Designing a minibinder against the kinase RdoA

An exposed phenylalanine sits on a strand of the Ser/Thr protein kinase RdoA (MazF antagonist) from Paenibacillus, beside a helix that mixes arginines with nonpolar side chains. All structures and binding outcomes described here are computed predictions, and none comes from an assay.

Target sequence: MKNFFSYDIGEPRNSVLVRARHVALTAIQRYGLAWERIQFIQWSDAITYQIVTLAEEKLLLRIHPDRWSGEEIASELELLQSLNQTQGLHVPEGIKNSDASFIEQIQTEEGYQHPYVTLMRWVEGEHLNKDITESMAYQMGVMTGKLHHALAQFKPSAEFTRPSWGAEWFEEEFLTLEPYYPRFLTSEAWRRYQDAAEKVVSTLVRMPRNSANYGVIHGDLHIGNIIIRNDHPQPIDFGRCGYGHYLYDVASALLGLHVPQRISFIEGYEHVRPFKKGDLQDVECFFIMNLISNYCHHAPNESEIVNLVGEQPYAQAYIREYLRGASFLFERVEPVSIEECKSS

Starting binder sequence: MFFLQGLLERSREDRKDQKLMSFVNEFLDSFKPSSSSPRNRPAAYSLLKEFLDENPDIDDEDLKYIIALIKLDAPNFDKEIEIFEELIEERRRR

Predicted complex (target, then binder):
């Protein structure tokens, strides 16, 4: 069976998206919905559509990547169902099909794996822009703290199955970058990436795991997955939820913030969950881990390379500070010059 | 903000696919069997021409993609699709 998304065989994007629309149309029928409009939203990890029903209800349809099992996808929905029972926290809400299941597995053309599909209520709101205020950053910190508090109370069923986002996973992910690094890095920069990845792994292996610092996390809580409704930030897209350190999510959110906003975010987080001075070094480790992990994810996609190249003056500066053992999270870090990034 | 990694902006590819899908939705709505709109070659030509005039960056592969998406809903759009193919040929001759 070929992977439905076919990333590894170089299938044209349009061919995959035609197959995906067929899956979406079939899935909507399986949910017993009369649709008026189907709109493409994005293809990130999953392919997502907005569905507008004849009753004018807006829904989010996700076609899940081939690497997620039905049990892993069901576990995401189990988590979301539990979080929706938490007062003061708003997260996406799954919709059950006619068989009272959150998941459809859709038969597709011969030779392809049959993808899993889920349907959720559409979450209204505005995406964050580049001008995030200190007040909004504080509220994002409060939201993240409330999310982690709720996650710490979550009692997974015996069937709950999600990965662990630890040292072994990061090592395996980093190996996937090796064939692609020449697209955006010199050999000298690649050596520094390798050194930083080794330091991250070493740190993770020594980092303790207990109920105060480790549990189920969002796993992808960057600012693109936080939306604003009625001036309150809300997390979306739990598709990468799994076991990890809570501070991994904190670092993911901080990547898109400037220093004053990072300070405000941590103040907001500390209002809800403890943040000790020793935690700063852990967050800086997770910051580097998140940074490298993002490039591992995007480097195989040639259309993303321009963005990856453009980020290197700052990415390589953070790696430089990390390798020096310098604190960088609350400091202004001078970027590496464009000339230095391009030199071999 | 250099740290956004393009996270605040949808990719150029995603924005294009949204635009193409919006056209498919407009076509299907205008020409579905229950619509009061006439299904004929001049109407299909006019709709596609207006779209292409507003979106000069749409190429022949994008048009083939639109055709493929429309065919998923119903093969009975063959006459309208023929107009799309004729317009593609006109663009190639320019």
């Amino acid at each position: 069976m070929k992977n439905f998304f076919s990333y590894d065989i170089g299938e044209p994007r349009n061919s995959v998206l035609v197959r995906a629309r067929h899956v979406a149309l079939t899935a909507i029928q399986r949910y017993g919905l009369a649709w008026e409009r189907i709109q493409f939203i994005q293809w990130s990890d999953a392919i997502t559509y907005q569905i507008v029903t004849l009753a004018e209800e807006k829904l989010l349809l996700r076609i899940h990547p081939d690497r997620w099992s039905g049990e892993e996808i069901a576990s995401e929905l189990e988590l979301l169902q539990s979080l929706n029972q938490t007062q003061g926290l708003h997260v996406p809400e799954g919709i059950k099909n006619s068989d009272a299941s959150f998941i459809e597995q859709i038969q597709t053309e011969e030779g392809y794996q049959h993808p899993y599909v889920t349907l959720m209520r559409w979450v209204e709101g505005e995406h964050l822009n580049k001008d995030i205020t200190e007040s909004m950053a504080y509220q994002m910190g409060v939201m993240t703290g409330k999310l982690h508090h709720a996650l710490a109370q979550f009692k997974p069923s015996a069937e709950f199955t999600r990965p662990s986002w630890g040292a072994e996973w990061f090592e395996e992910e980093f190996l996937t970058l090796e064939p692609y690094y020449p697209r955006f890095l010199t050999s000298e920069a690649w050596r520094r990436y390798q050194d930083a990845a080794e330091k991250v792994v070493s740190t993770l292996v020594r980092m303790p795991r207990n109920s105060a610092n480790y549990g189920v996390i969002h796993g992808d809580l960057h600012i693109g997955n936080i939306i604003i409704r009625n001036d309150h930030p809300q997390p979306i897209d739990f598709g990468r939820c799994g076991y990890g350190h809570y501070l991994y999510d904190v670092a993911s959110a901080l990547l898109g913030l400037h220093v004053p906003q990072r300070i405000s975010f941590i103040e907001g987080y500390e209002h809800v969950r403890p943040f000790k001075k020793g935690d700063l070094q852990d967050v800086e480790c997770f910051f580097i881990m998140n940074l490298i992990s993002n490039y591992c994810h995007h480097a195989p996609n040639e259309s993303e390379i321009v963005n990856l190249v453009g980020e290197q003056p700052y990415a390589q500066a953070y790696i430089r500070e990390y390798l020096r053992g310098a604190s960088f999270l609350f400091e202004r870090v001078e970027p590496v010059s464009i000339e230095e990034c391009k030199s071999s | 903000m250099f740290f956004l990694q393009g996270l605040l902006e949808r990719s150029r590819e995603d924005r294009k696919d949204q635009k193409l899908m919006s056209f498919v939705n407009e076509f299907l709505d205008s020409f579905k069997p229950s619509s009061s709109s006439p299904r004929n070659r001049p109407a299909a030509y006019s709709l596609l021409k207006e779209f292409l005039d507003e979106n000069p960056d749409i190429d022949d592969e994008d048009l083939k993609y639109i055709i493929a998406l429309i065919k998923l809903d119903a093969p009975n759009f063959d006459k309208e699709i023929e107009i799309f193919e004729e317009l593609i040929e006109e663009r190639r001759r320019r």

The binder's first helix crosses that phenylalanine, target Phe40, and its third helix lies along target Asn14 to His22. Its N-terminal loop reaches a separate patch around target Leu255 and Tyr314. Every substitution is in the binder, and each variant is made from and compared with the current lead, initially the starting design.

What does F3L/S11A/L69Y do?

Result: Predicted binding is much weaker. In the lead, binder Phe3 touches target Leu255, Tyr314 and Tyr318, binder Leu69 meets target Val18 and Arg21, and binder Ser11 has no steady partner. The variant cannot be placed reliably, so contacts do not explain the loss.

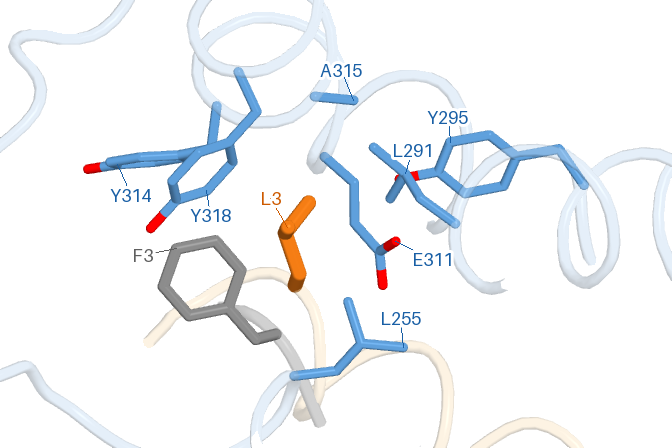
F3L, with the old side chain gray, the new one orange, and target residues including Leu255, Tyr314 and Tyr318 blue. Dashes in these pictures mark polar contacts in a single prediction; the text follows the consensus of the predictions, so the two can differ.

How does Y65F fare in the third helix?

Result: It is predicted to be helpful and becomes the current lead. Binder Phe65 keeps the tyrosine's contacts with target Asn14, Leu17 and Val18. Removing the hydroxyl plausibly makes the ring easier to bury against this largely nonpolar patch.

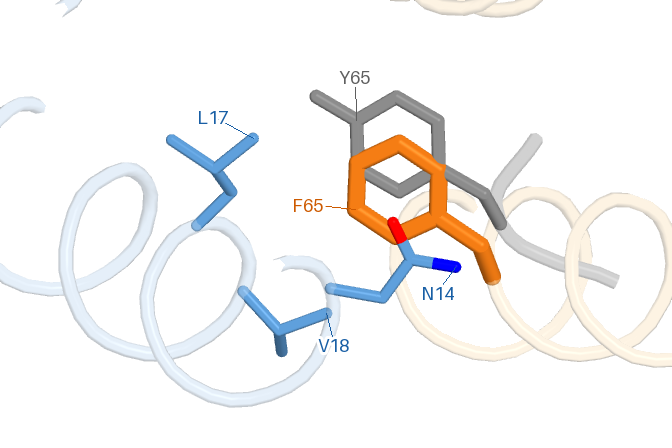
Y65F beside target Asn14, Leu17 and Val18.

What about F65R at the same position?

Result: The predicted loss is large. The ring that covers target Leu17 and Val18 is gone, and no dependable arrangement of the complex emerges. A charged side chain probably suits these hydrocarbon neighbours poorly.

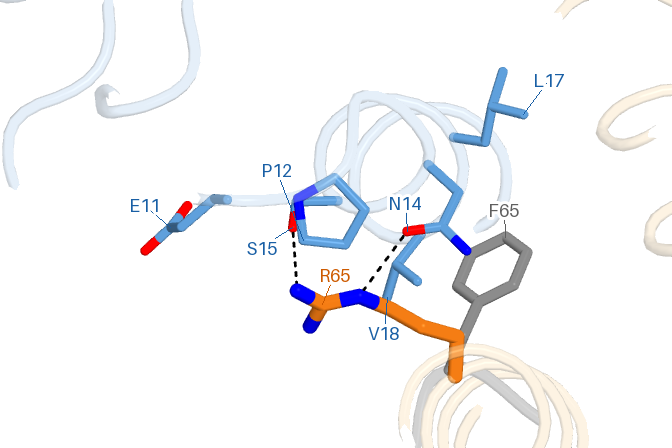
F65R with target Glu11, Asn14, Leu17 and Val18.

What follows from F2H/E61Y/A68G?

Result: The variant underperforms in silico. Binder His2 gains a hydrogen bond to the backbone of target Leu255, and binder Tyr61 bonds to target Asn14, as the glutamate's backbone does in the lead. Binder Gly68 loses alanine's contact with target Val18. Glycine may also loosen the third helix, but its effect is not isolated.

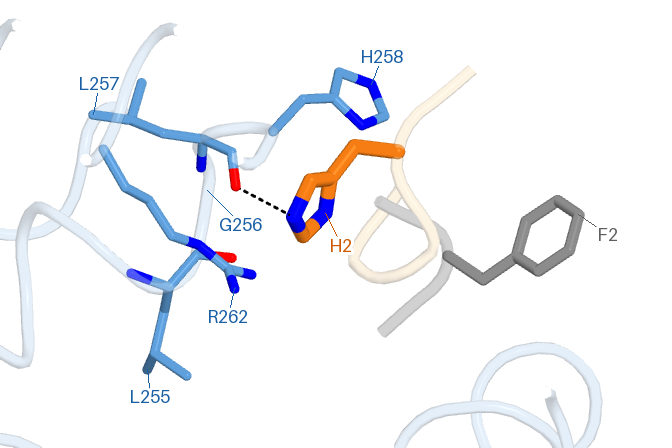
F2H near target Leu255 to His258, with the old binder overlaid on the new pose.

How does L4M/D14Y/Q18T compare?

Result: It is far inferior by the score. Binder Asp14 forms a salt bridge with target Arg13 and a hydrogen bond to the backbone of target Trp43, whereas tyrosine only touches target Gln42. Binder Thr18 loses glutamine's hold on target Phe40 and Ile41, and binder residue 4 shifts from target Leu255 to the residues just beyond. The lost polar anchoring of the first helix is a plausible cause.

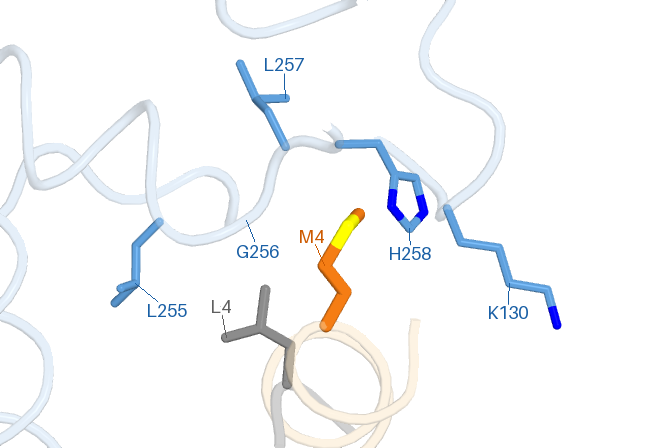
L4M near target Lys130 and Leu255 to His258, with the old binder overlaid on the new pose.

What happens with L4F/Q18F/M21H?

Result: Predicted binding is stronger, and all three substitutions enter the current lead. Binder Phe4 keeps target Leu255 and adds Leu291 and Glu311. Binder Phe18 gives up a hydrogen bond to target Ile41 but spreads over Gln39 to Ile41, its backbone bonding to Gln39. Binder His21 retains target Phe40 and releases Leu17. Broader aromatic coverage may help, though no single substitution can take the credit.

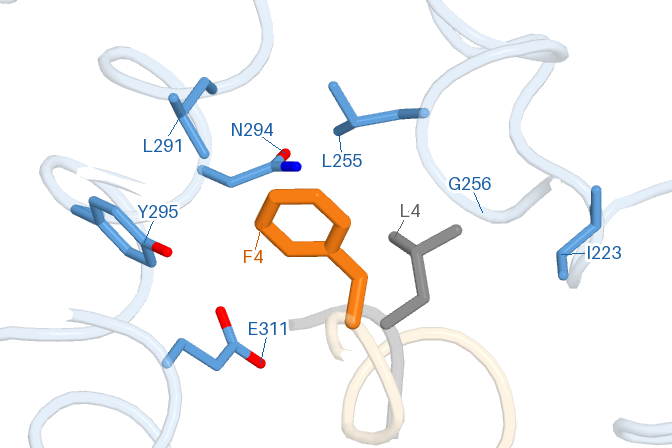
L4F among target Leu255, Leu291, Tyr295 and Glu311.

What is the effect of L7F/F18M/H21W?

Result: It is predicted to be very harmful. Binder residue 7 moves from target His222 to the area around His298 and Glu311, and binder Trp21 extends beyond target Phe40 to neighbours including Arg21 and Tyr49. Binder Met18 covers less of the strand than phenylalanine does. Touching more of the target is no guarantee of a predicted gain.

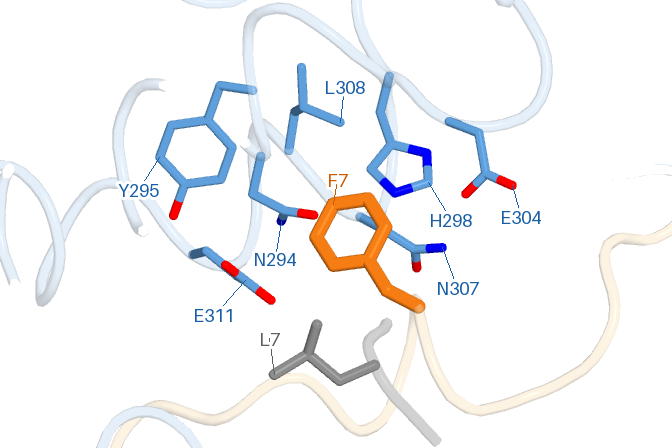
L7F near target His298, Glu304, Asn307 and Glu311.

How does M1I/D14M/D62N turn out?

Result: The variant underperforms by a wide margin in silico. Binder Met14 trades aspartate's bonds to target Arg13 and Trp43 for contact with Ser44. Binder residue 1 loses its backbone hydrogen bond to target His258. A new bond from binder Asn62 to target Asn14 apparently does not compensate.

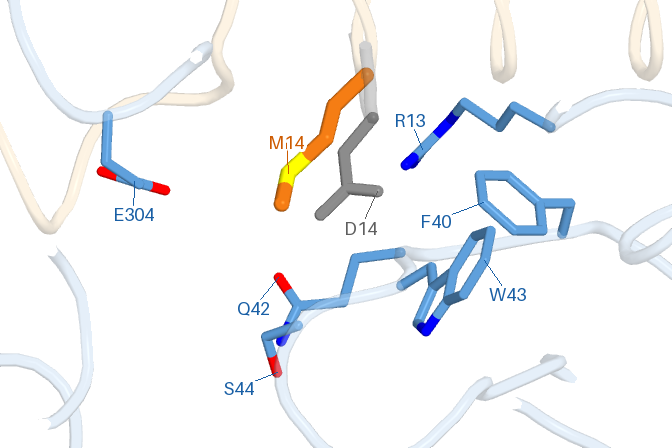
D14M with target Arg13, Phe40, Trp43 and Ser44.

What does F18R/N25D/E61S bring?

Result: Predicted binding is far weaker. Binder Asp25 gains a salt bridge with target Arg21 but loses asparagine's hydrogen bonds to target Ile38 and Gln39, perhaps because its side chain cannot donate one. Binder Arg18 still lies against target Phe40 and Ile41, and binder residue 61 still only grazes target Asn14. The effects cannot be separated.

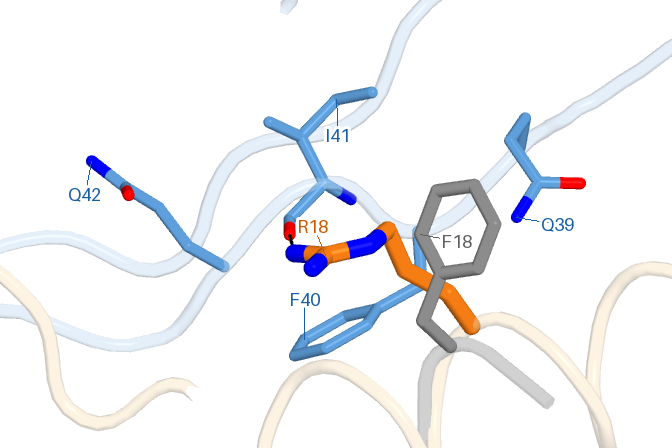
F18R along target Gln39 to Gln42.

How does F65L fare?

Result: It is predicted to be harmless, with no clear gain, so the lead keeps Phe65. Binder Leu65 holds target Asn14 and Leu17 but misses Val18. Taken with the tyrosine and arginine outcomes, this suggests that nonpolar character matters more here than a ring.

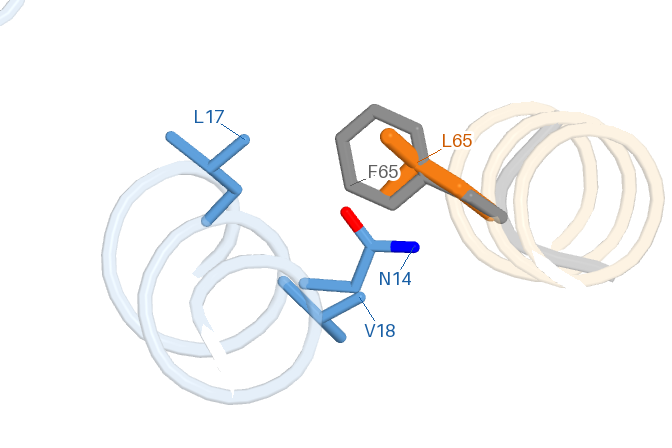
F65L beside target Asn14, Leu17 and Val18.

What comes of D14T/L69Q/L72T?

Result: There is a large predicted loss. Binder Thr14 keeps none of aspartate's contacts. In the third helix, binder Gln69 and Thr72 both lose target Val18, which the leucines cover. Weakening polar and nonpolar anchors together likely accounts for the drop.

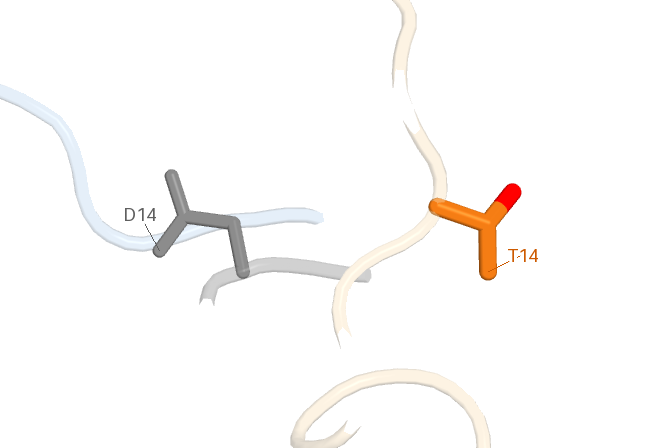
D14T, with the old binder overlaid on the new pose and no target residue near enough to draw.

What does F18L do alone?

Result: Predicted binding is weaker. The binder's backbone bond to target Gln39 survives, but leucine loses the ring's contacts with target Gln39, Phe40 and Ile41. Being nonpolar seems insufficient here unless the side chain also reaches the strand.

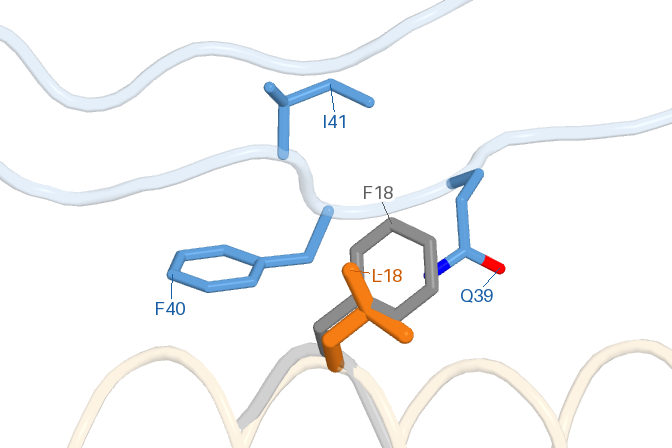
F18L beside target Gln39, Phe40 and Ile41.

And D14M alone?

Result: It is predicted to be harmful. Binder Met14 touches only target Gln42, losing the salt bridge to Arg13 and the hydrogen bond to the Trp43 backbone. This isolates the value of binder Asp14, whose carboxylate can both pair with a positive charge and accept a hydrogen bond.

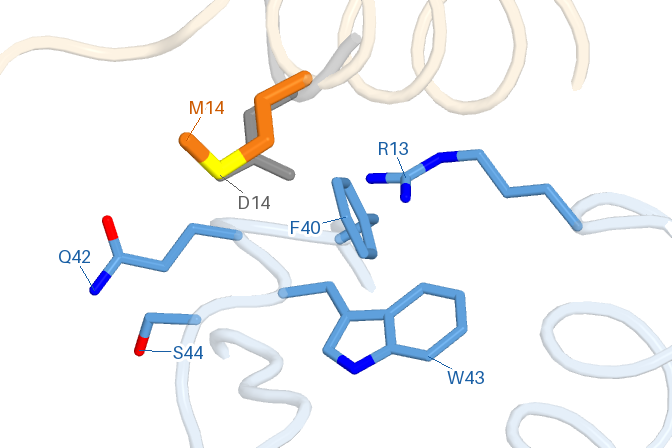
D14M with target Arg13, Phe40, Gln42 and Trp43.

How does S34G/D73S/F84L compare?

Result: The variant outperforms the current lead in silico and replaces it. Binder Ser73 swaps a salt bridge with target Arg21 for a hydrogen bond and still touches target Trp35. Binder positions 34, in a loop, and 84, in the fourth helix, have no lasting target contact before or after. Elsewhere, the backbone of binder Phe4 gains a bond to target Glu311, but the contacts do not clearly explain the improvement.

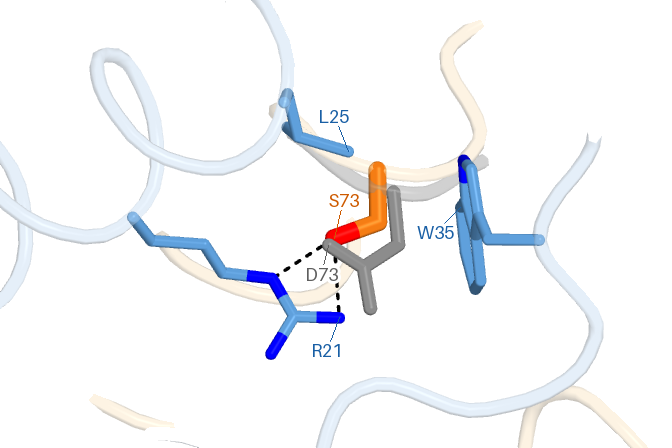
D73S near target Arg21, Leu25 and Trp35.

What happens with F3L/L8A/F18Q?

Result: Predicted binding is about unchanged, and the lead stays. Binder Leu3 keeps only target Leu255 from phenylalanine's broad patch, and binder Ala8 loses target Asn129 and Ile223. Binder Gln18 touches target Phe40 and restores the bond to the Ile41 backbone. Either those loop contacts contribute little or glutamine offsets their loss.

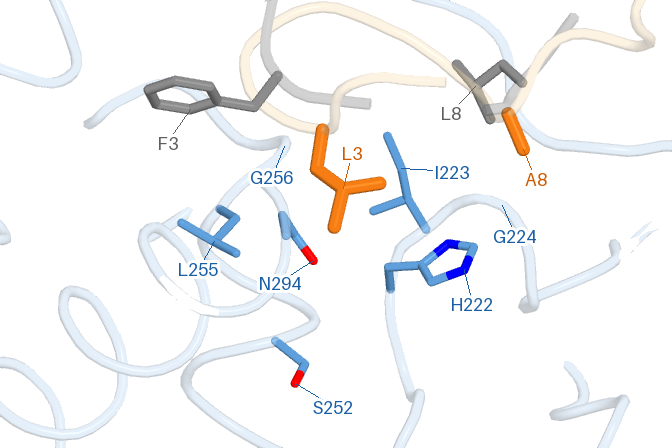
F3L and L8A near target His222, Ile223 and Leu255.

What does the reversal S73D do?

Result: It is neutral by the score, so Ser73 remains. Binder Asp73 regains the salt bridge with target Arg21 and keeps target Trp35. Either polar partner seems adequate, suggesting that the earlier predicted gain owes more to S34G, F84L or the combination.

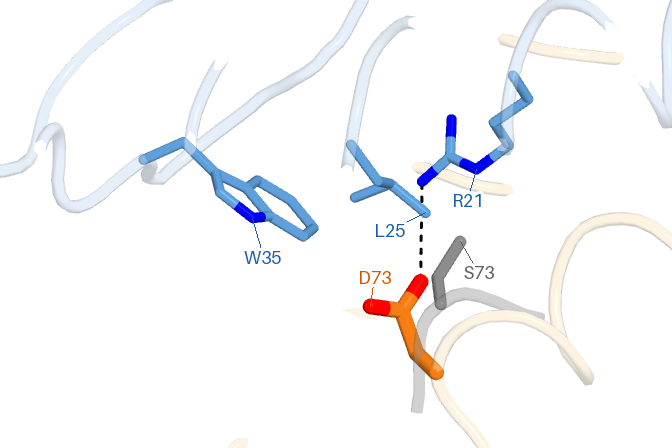
S73D near target Arg21, Leu25 and Trp35.

What is the effect of F2R/L7E/L72V?

Result: The set is predicted to be harmless, but brings no clear gain and is not kept. Binder residue 2 leaves target Tyr314 and bonds to the backbone of Asn129 and Lys130, while binder residue 7 moves from target His298 to His222. Binder Val72 loses target Val18, which binder Ala68 picks up. The loop seems able to find alternative partners.

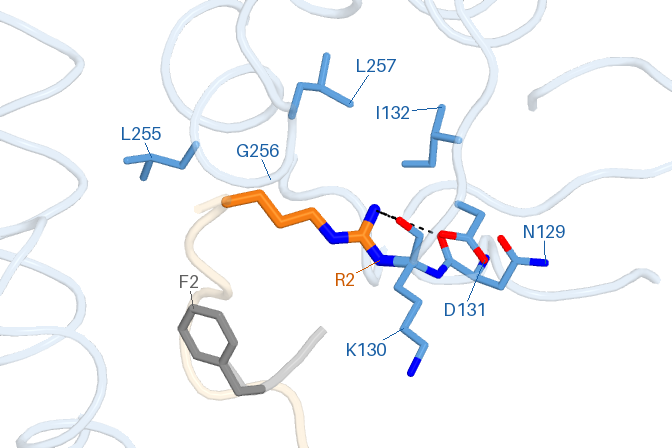
F2R near target Asn129, Lys130 and Gly256, with the old binder overlaid on the new pose.

The best design overall carries L4F/Q18F/M21H/S34G/Y65F/D73S/F84L. It is far superior to the start by the score, and its interface is predicted with confidence.

Final binder sequence: MFFFQGLLERSREDRKDFKLHSFVNEFLDSFKPGSSSPRNRPAAYSLLKEFLDENPDIDDEDLKFIIALIKLSAPNFDKEIEILEELIEERRRR

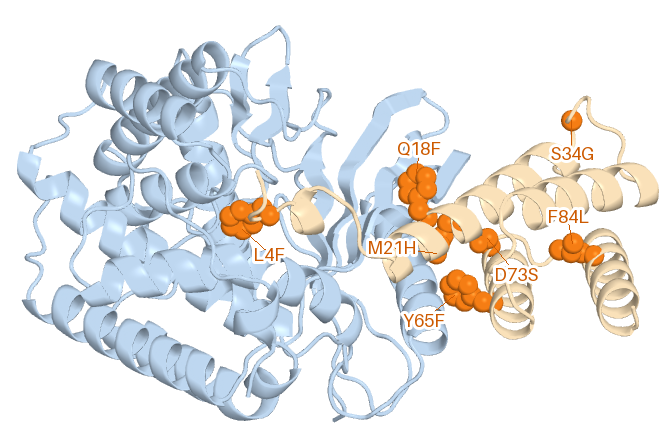
The whole final complex, with the target pale blue, the binder pale orange and side chains that differ from the start as orange spheres.

In the binder's first helix, the predictions favor aspartate at position 14, facing target Arg13 and the Trp43 backbone. Every variant replacing it shows a predicted loss. At binder position 18 they favor a side chain that engages the target strand, such as phenylalanine or glutamine, over leucine. Threonine, methionine and arginine there, like aspartate in place of binder Asn25, appear only in unfavorable combinations, so their individual costs are uncertain.

In the third helix, the predictions favor nonpolar cover for target Leu17 and Val18: phenylalanine or leucine at binder position 65 and, less certainly, leucine at 69. Serine or aspartate at binder position 73 suits target Arg21. Binder Phe3 and Phe4 cover the patch around target Leu255, though this loop tolerates several changes. The predictions argue against arginine at binder position 65, against making the third helix's nonpolar face polar, and against adding bulk merely to collect contacts.